Substitutions in a minibinder against a Pedobacter DinB family protein

The starting design is a 73-residue minibinder that rests two helices, a strand and a long loop against a DinB family protein from Pedobacter. All structures and binding changes here are computed, not measured.

Target: MNTEFYTQLYKRDLIKVTEELKKYPDDQSLWEVLPGTTNSGGHLLQHLIGNLKAFVGNPFGHINYERNRDAEFNERLFTQDELIVEFDQLHEVIADAISSLTDQALNDSYPAEIKLVNEQQTVEYVLIHLLAHLSYHTGQINYHRRYFMTLKGSV

Starting design: MSLLELLLLALAPGYAARAVANEDDDGDGKPFVLPDDDGDDDGFPPVVFKSEKQFFKFMRMLDKYEKFFDEFI

The binder's first helix meets target I128, H129 and A132. Its strand and loop cover the stretch around target Y143 and R146, and its second helix runs from target Y147 back past Y136. Each mutant is made from the working design, the best one so far.

Is predicted binding gained or reduced with F55L? Binder F55, in the second helix, touches target L34, Y143 and Y147.

Result: Neither; it is about unchanged, and F55 stays. Leucine reaches only target Y147, suggesting that the ring's other contacts are dispensable here.

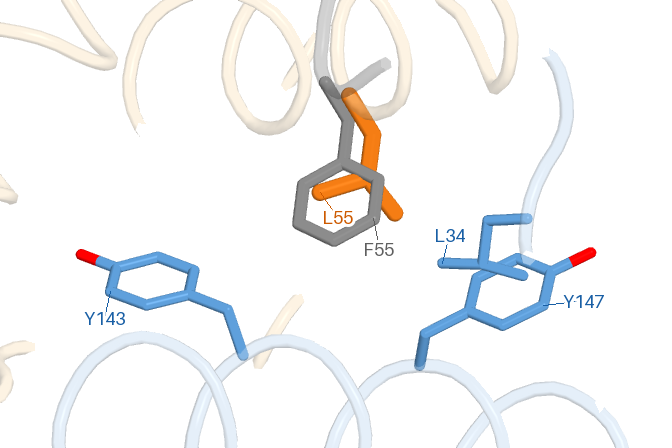
F55L beside target L34, Y143 and Y147, with the old side chain gray, the new one orange and target residues blue. Dashes in these pictures mark polar contacts in a single prediction; the text counts only contacts that most of the models share.

If the binder carried M1Q, P35K and Y65F, would its modelled binding get stronger? The backbones of M1 and loop residue P35 hydrogen-bond to target Y125 and R146, respectively. P35 also touches target M149 and T150, while Y65 lies against target Y136.

Result: No, predicted binding stays about the same, and none is kept. Q1 loses its bond, K35 adds a backbone bond to target T150, and F65 still meets target Y136.

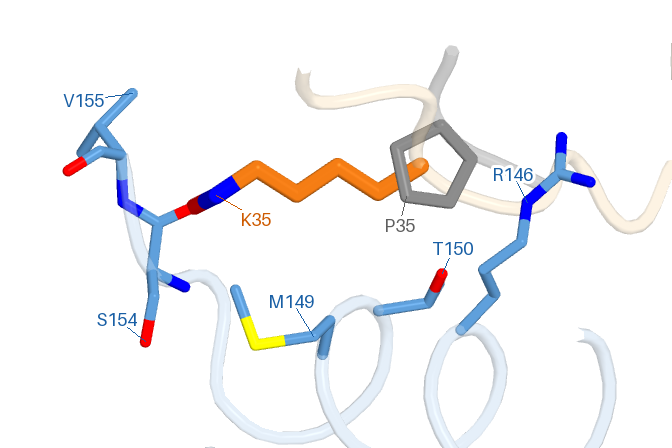
P35K near target R146, M149 and T150.

True or false: D40N, D63R and E66D would cost the binder some predicted binding. Loop residue D40 has no lasting contact. In the second helix, D63 hydrogen-bonds to target T38 and Q140, and E66 leans on target Y136.

Result: False; predicted binding is retained, and the working design stands. R63 trades those bonds for one to the backbone of target G36, while D66 adds one to target Y136, possibly compensating.

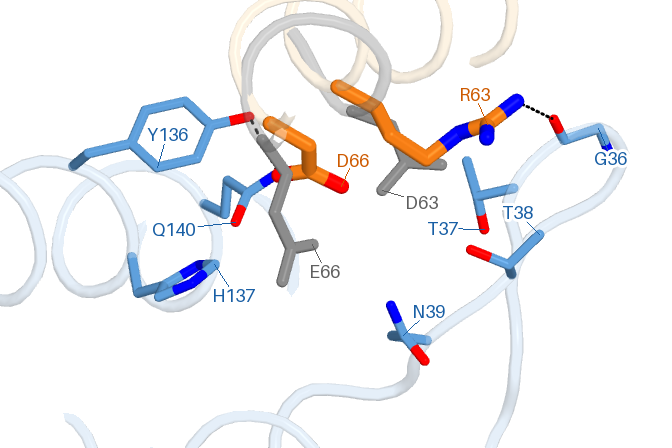
D63R and E66D with target G36, T38, Y136 and Q140.

How does predicted affinity change with R60K, L62G and F69A? Along the second helix, R60 bonds to the backbone of target P35, L62 touches target Y136 and Q140, and F69 nestles among target H129, A132, H133 and Y136.

Result: Predicted affinity falls. K60 loses the bond, G62 makes only backbone bonds, and A69 just grazes target H129. Lost hydrophobic packing is a likely cause.

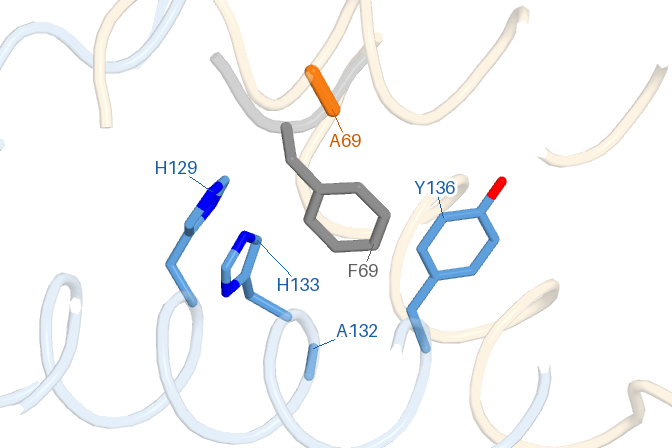
F69A among target H129, A132, H133 and Y136.

Is computed binding gained or reduced with D63W, E66F and F72W? D63 bonds to target T38 and Q140, E66 contacts target Y136, and F72, near the chain's end, touches target K115.

Result: Greatly reduced. The mutant cannot be placed reliably on the target, so its contacts are unknown. The larger rings may crowd the interface.

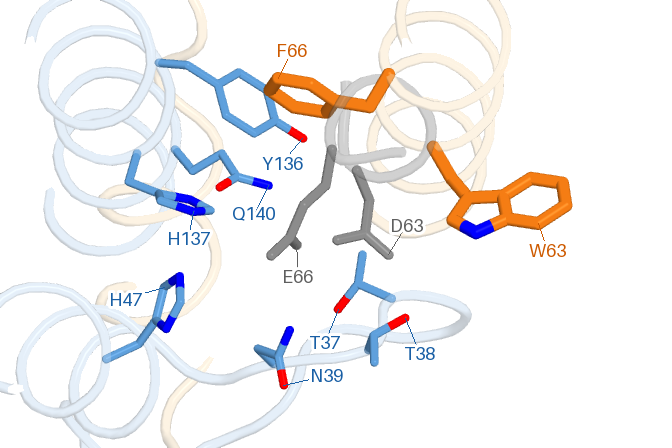
D63W and E66F laid onto the earlier design's pose, near target T38, Y136 and Q140.

Would L6I, Y65L and E66G strengthen predicted binding? L6, in the first helix, touches target H129, while Y65 and E66 both rest on target Y136.

Result: Yes, and this mutant becomes the working design. I6 spans target Y125, I128 and H129, and L65 and the G66 backbone keep contact with target Y136. Binder A12 and P13 now reach that tyrosine too, and A17 meets target Y143. Smaller side chains may let the first helix settle closer, though no single substitution can be credited.

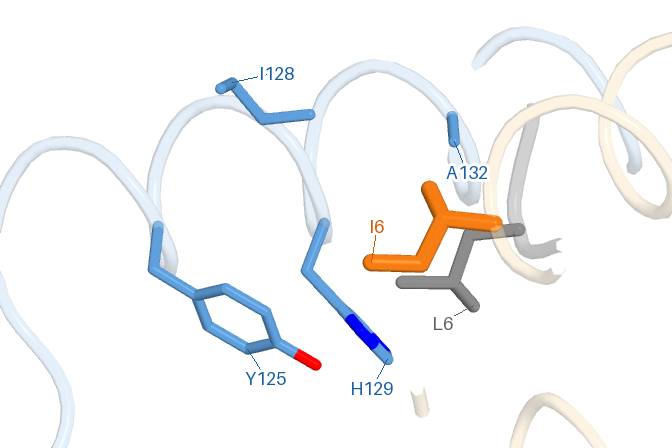
L6I beside target Y125, I128 and H129.

True or false: F32L would weaken modelled binding. F32, on the strand, lies against target Y147.

Result: False; modelled binding improves, and F32L is carried forward. Leucine keeps that contact, and the backbone of binder L34 gains a bond to target R146, although binder P35 loses its packing. The smaller side chain may let the strand seat better.

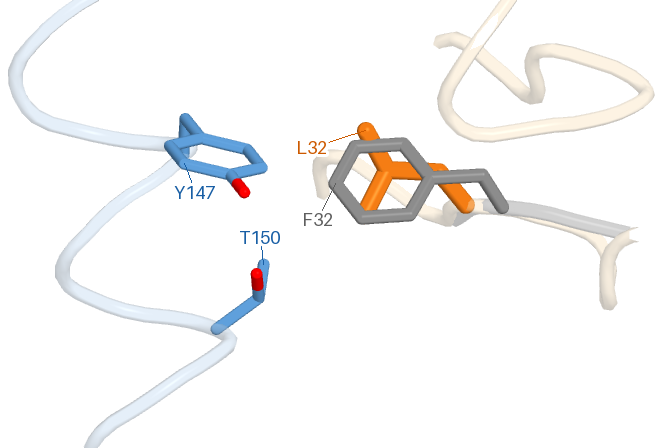
F32L next to target Y147 and T150.

What happens to predicted affinity with M1L and F58Y? M1 touches target H129 and bonds through its backbone to target Y125. F58, in the second helix, meets target Y143.

Result: Predicted affinity falls sharply. L1 keeps the backbone bond but leaves target H129, and Y58 still meets target Y143. These small differences do not explain so large a drop.

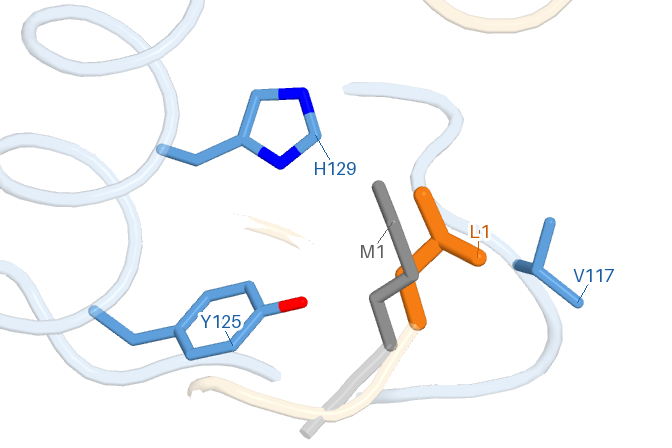
M1L near target V117, Y125 and H129.

Is predicted binding gained or reduced with L34A? Binder L34, on the strand, sits against target Y143 and R146.

Result: Reduced. Alanine scarcely reaches target R146 and loses target Y143. Binder D42 gains a salt bridge to target R146, but the loop's new contacts apparently cannot replace the leucine's packing.

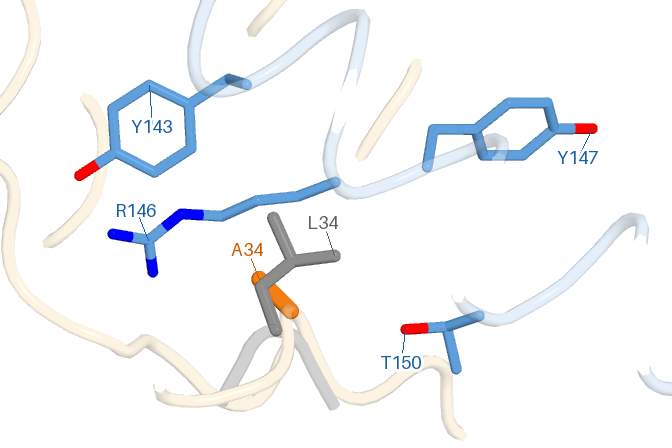
L34A with target Y143, R146 and Y147.

If the binder carried D37Y and E52W, would it be expected to bind more strongly? Loop residue D37 forms salt bridges with target K23 and R145, close to the like-charged target E20. E52 hydrogen-bonds to target Y147.

Result: No, predicted binding weakens instead. Y37 rests on target M149, and W52 on target Y147 and L151. The added packing seems a poor exchange for the salt bridges and hydrogen bond.

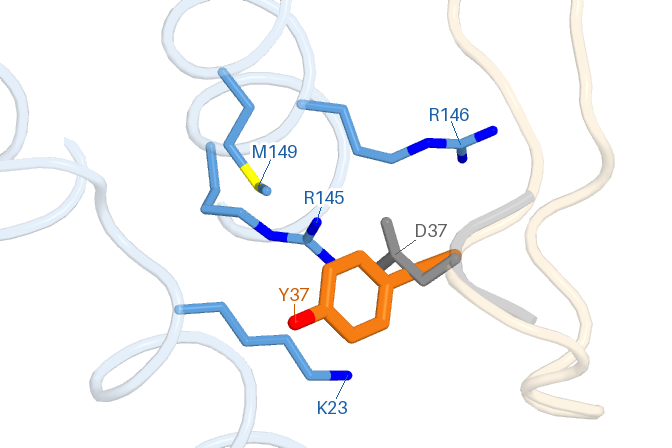
D37Y near target K23, R145 and M149.

True or false: P13F and F44Q would cost some computed binding. P13, in the first helix, touches target Y136, G139 and Y143. Loop residue F44 covers target G139, N142 and Y143.

Result: True, computed binding drops. F13 adds target Q140, but Q44 finds no steady partner, and binder I6, A10 and A12 each lose a contact. Removing the loop's ring and displacing the first helix could both contribute.

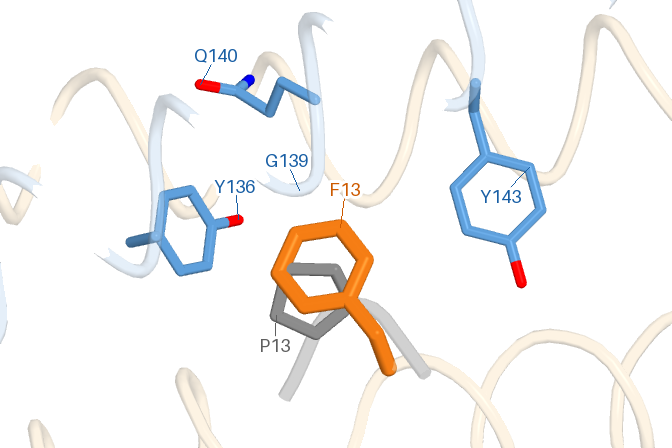
P13F beside target Y136, G139, Q140 and Y143.

How does predicted affinity respond to L3I and V33Y? L3, in the first helix, touches target I128, while strand residue V33 only brushes target T150.

Result: Predicted affinity rises, and both substitutions join the working design. I3 reaches target Y125 as well as I128, Y33 remains peripheral, and binder D37 no longer sits close to target E20. Better packing and less repulsion are plausible reasons, but neither substitution is tested alone.

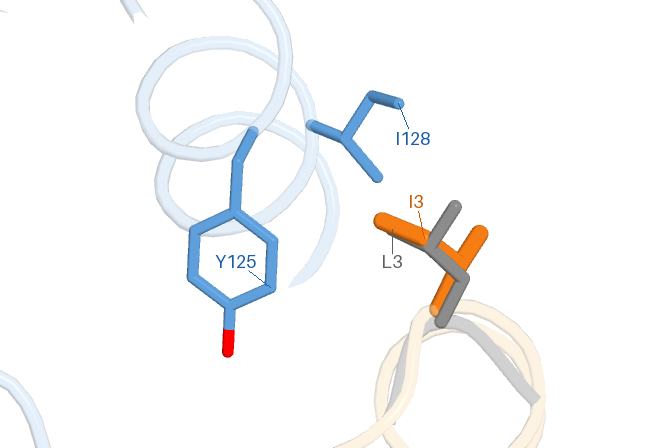
L3I with target Y125 and I128.

Is modelled binding gained or reduced with L34Q, D63L and K67N? Binder L34 contacts target Y143 and R146, D63 touches target T37 and bonds to target T38, and K67 also leans on that T38.

Result: Reduced by a wide margin. Q34 keeps only target R146, L63 only target T37, and N67 holds no steady contact. Since D63R is tolerated in an earlier mutant and L34A alone is not, the lost leucine probably contributes.

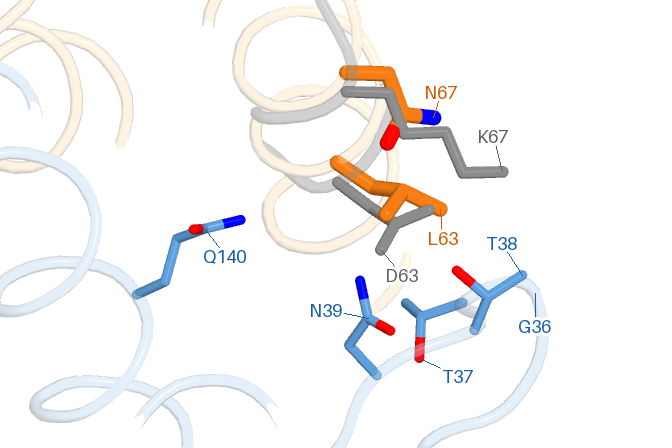
D63L and K67N near target T37, T38 and N39.

Would I6N and F55M make predicted binding stronger? I6 lies across target Y125, I128 and H129, and binder F55 across target L34, Y143 and Y147.

Result: No, it weakens. N6 hydrogen-bonds to target Y125 and H129 but leaves target I128, and M55 keeps only target Y147. F55L sheds the same contacts harmlessly in the starting design, so suspicion falls on the polar residue at position 6.

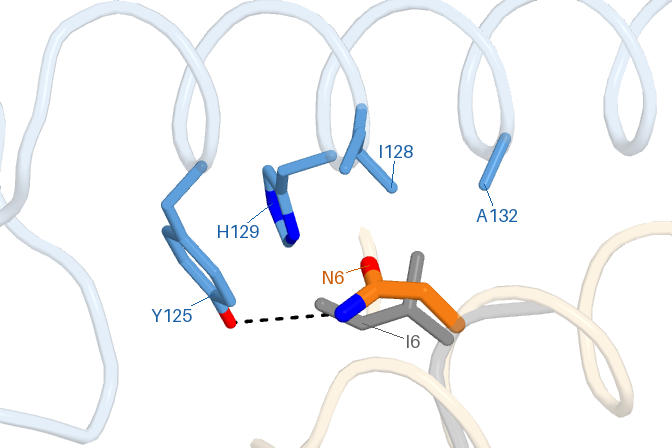
I6N among target Y125, I128, H129 and A132.

True or false: A10H and I73Y would lower predicted binding. A10, in the first helix, faces target A132, and the terminal I73 touches target F55, I114 and H133.

Result: True, and the predicted loss is large. H10 leaves target A132 and merely skims target S135. Y73 exchanges target I114 for L130 and bonds to target H129. Binder I3 and P13 also lose contacts, hinting that added bulk shifts the first helix.

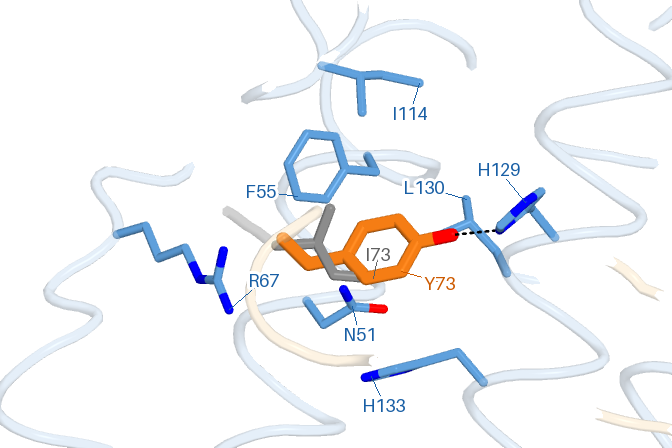
I73Y with target F55, I114, H129, L130 and H133.

What change in predicted affinity follows A10F, D36E and F55Y? A10 meets target A132, loop residue D36 hardly reaches target R146, and binder F55 touches target L34, Y143 and Y147.

Result: Predicted affinity falls. F10 leaves target A132, E36 stays marginal, and Y55 bonds to the backbone of target Y143. Binder M1 and I3 lose their hold on target Y125, again suggesting little room at position 10, although that substitution is not isolated.

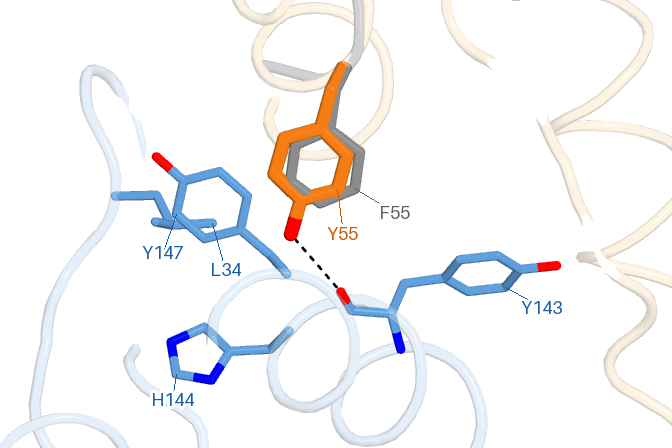
F55Y beside target L34, Y143 and Y147.

The best design overall carries L3I, L6I, F32L, V33Y, Y65L and E66G. It is predicted to bind far better than the start, with a confidently modelled interface.

Final design: MSILEILLLALAPGYAARAVANEDDDGDGKPLYLPDDDGDDDGFPPVVFKSEKQFFKFMRMLDKLGKFFDEFI

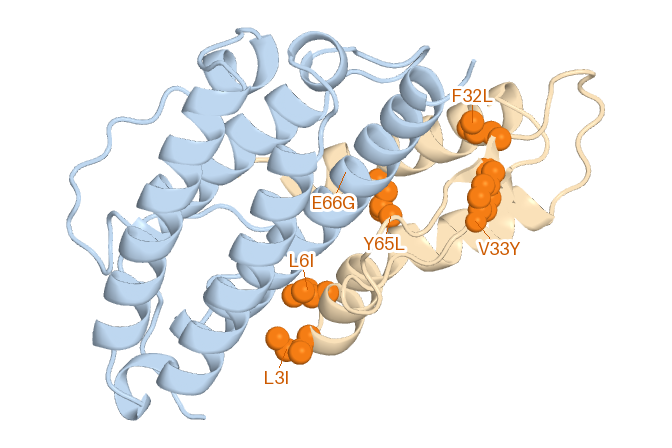
The whole final complex, with the target pale blue, the binder pale orange and side chains that differ from the start as orange spheres.

What does this target want from a binder? The predictions favor hydrophobic coverage from target Y125 to Y147. Isoleucines at binder positions 3 and 6 suit the patch around target Y125 and I128, and a small residue at 10 fits against target A132. Leucines at binder 32 and 34, beside target Y147 and Y143, have the clearest support because each position is tested alone.

Combined substitutions suggest keeping binder F44, L62 and F69 for packing, an acid at 37 for target K23 and R145, and leucine and glycine at 65 and 66 beside target Y136. Binder position 55 appears more forgiving. The predictions disfavor shrinking binder L34 and, less certainly, polar residues at 6, 34 or 44 and bulky rings at 10, 13, 63 or 66.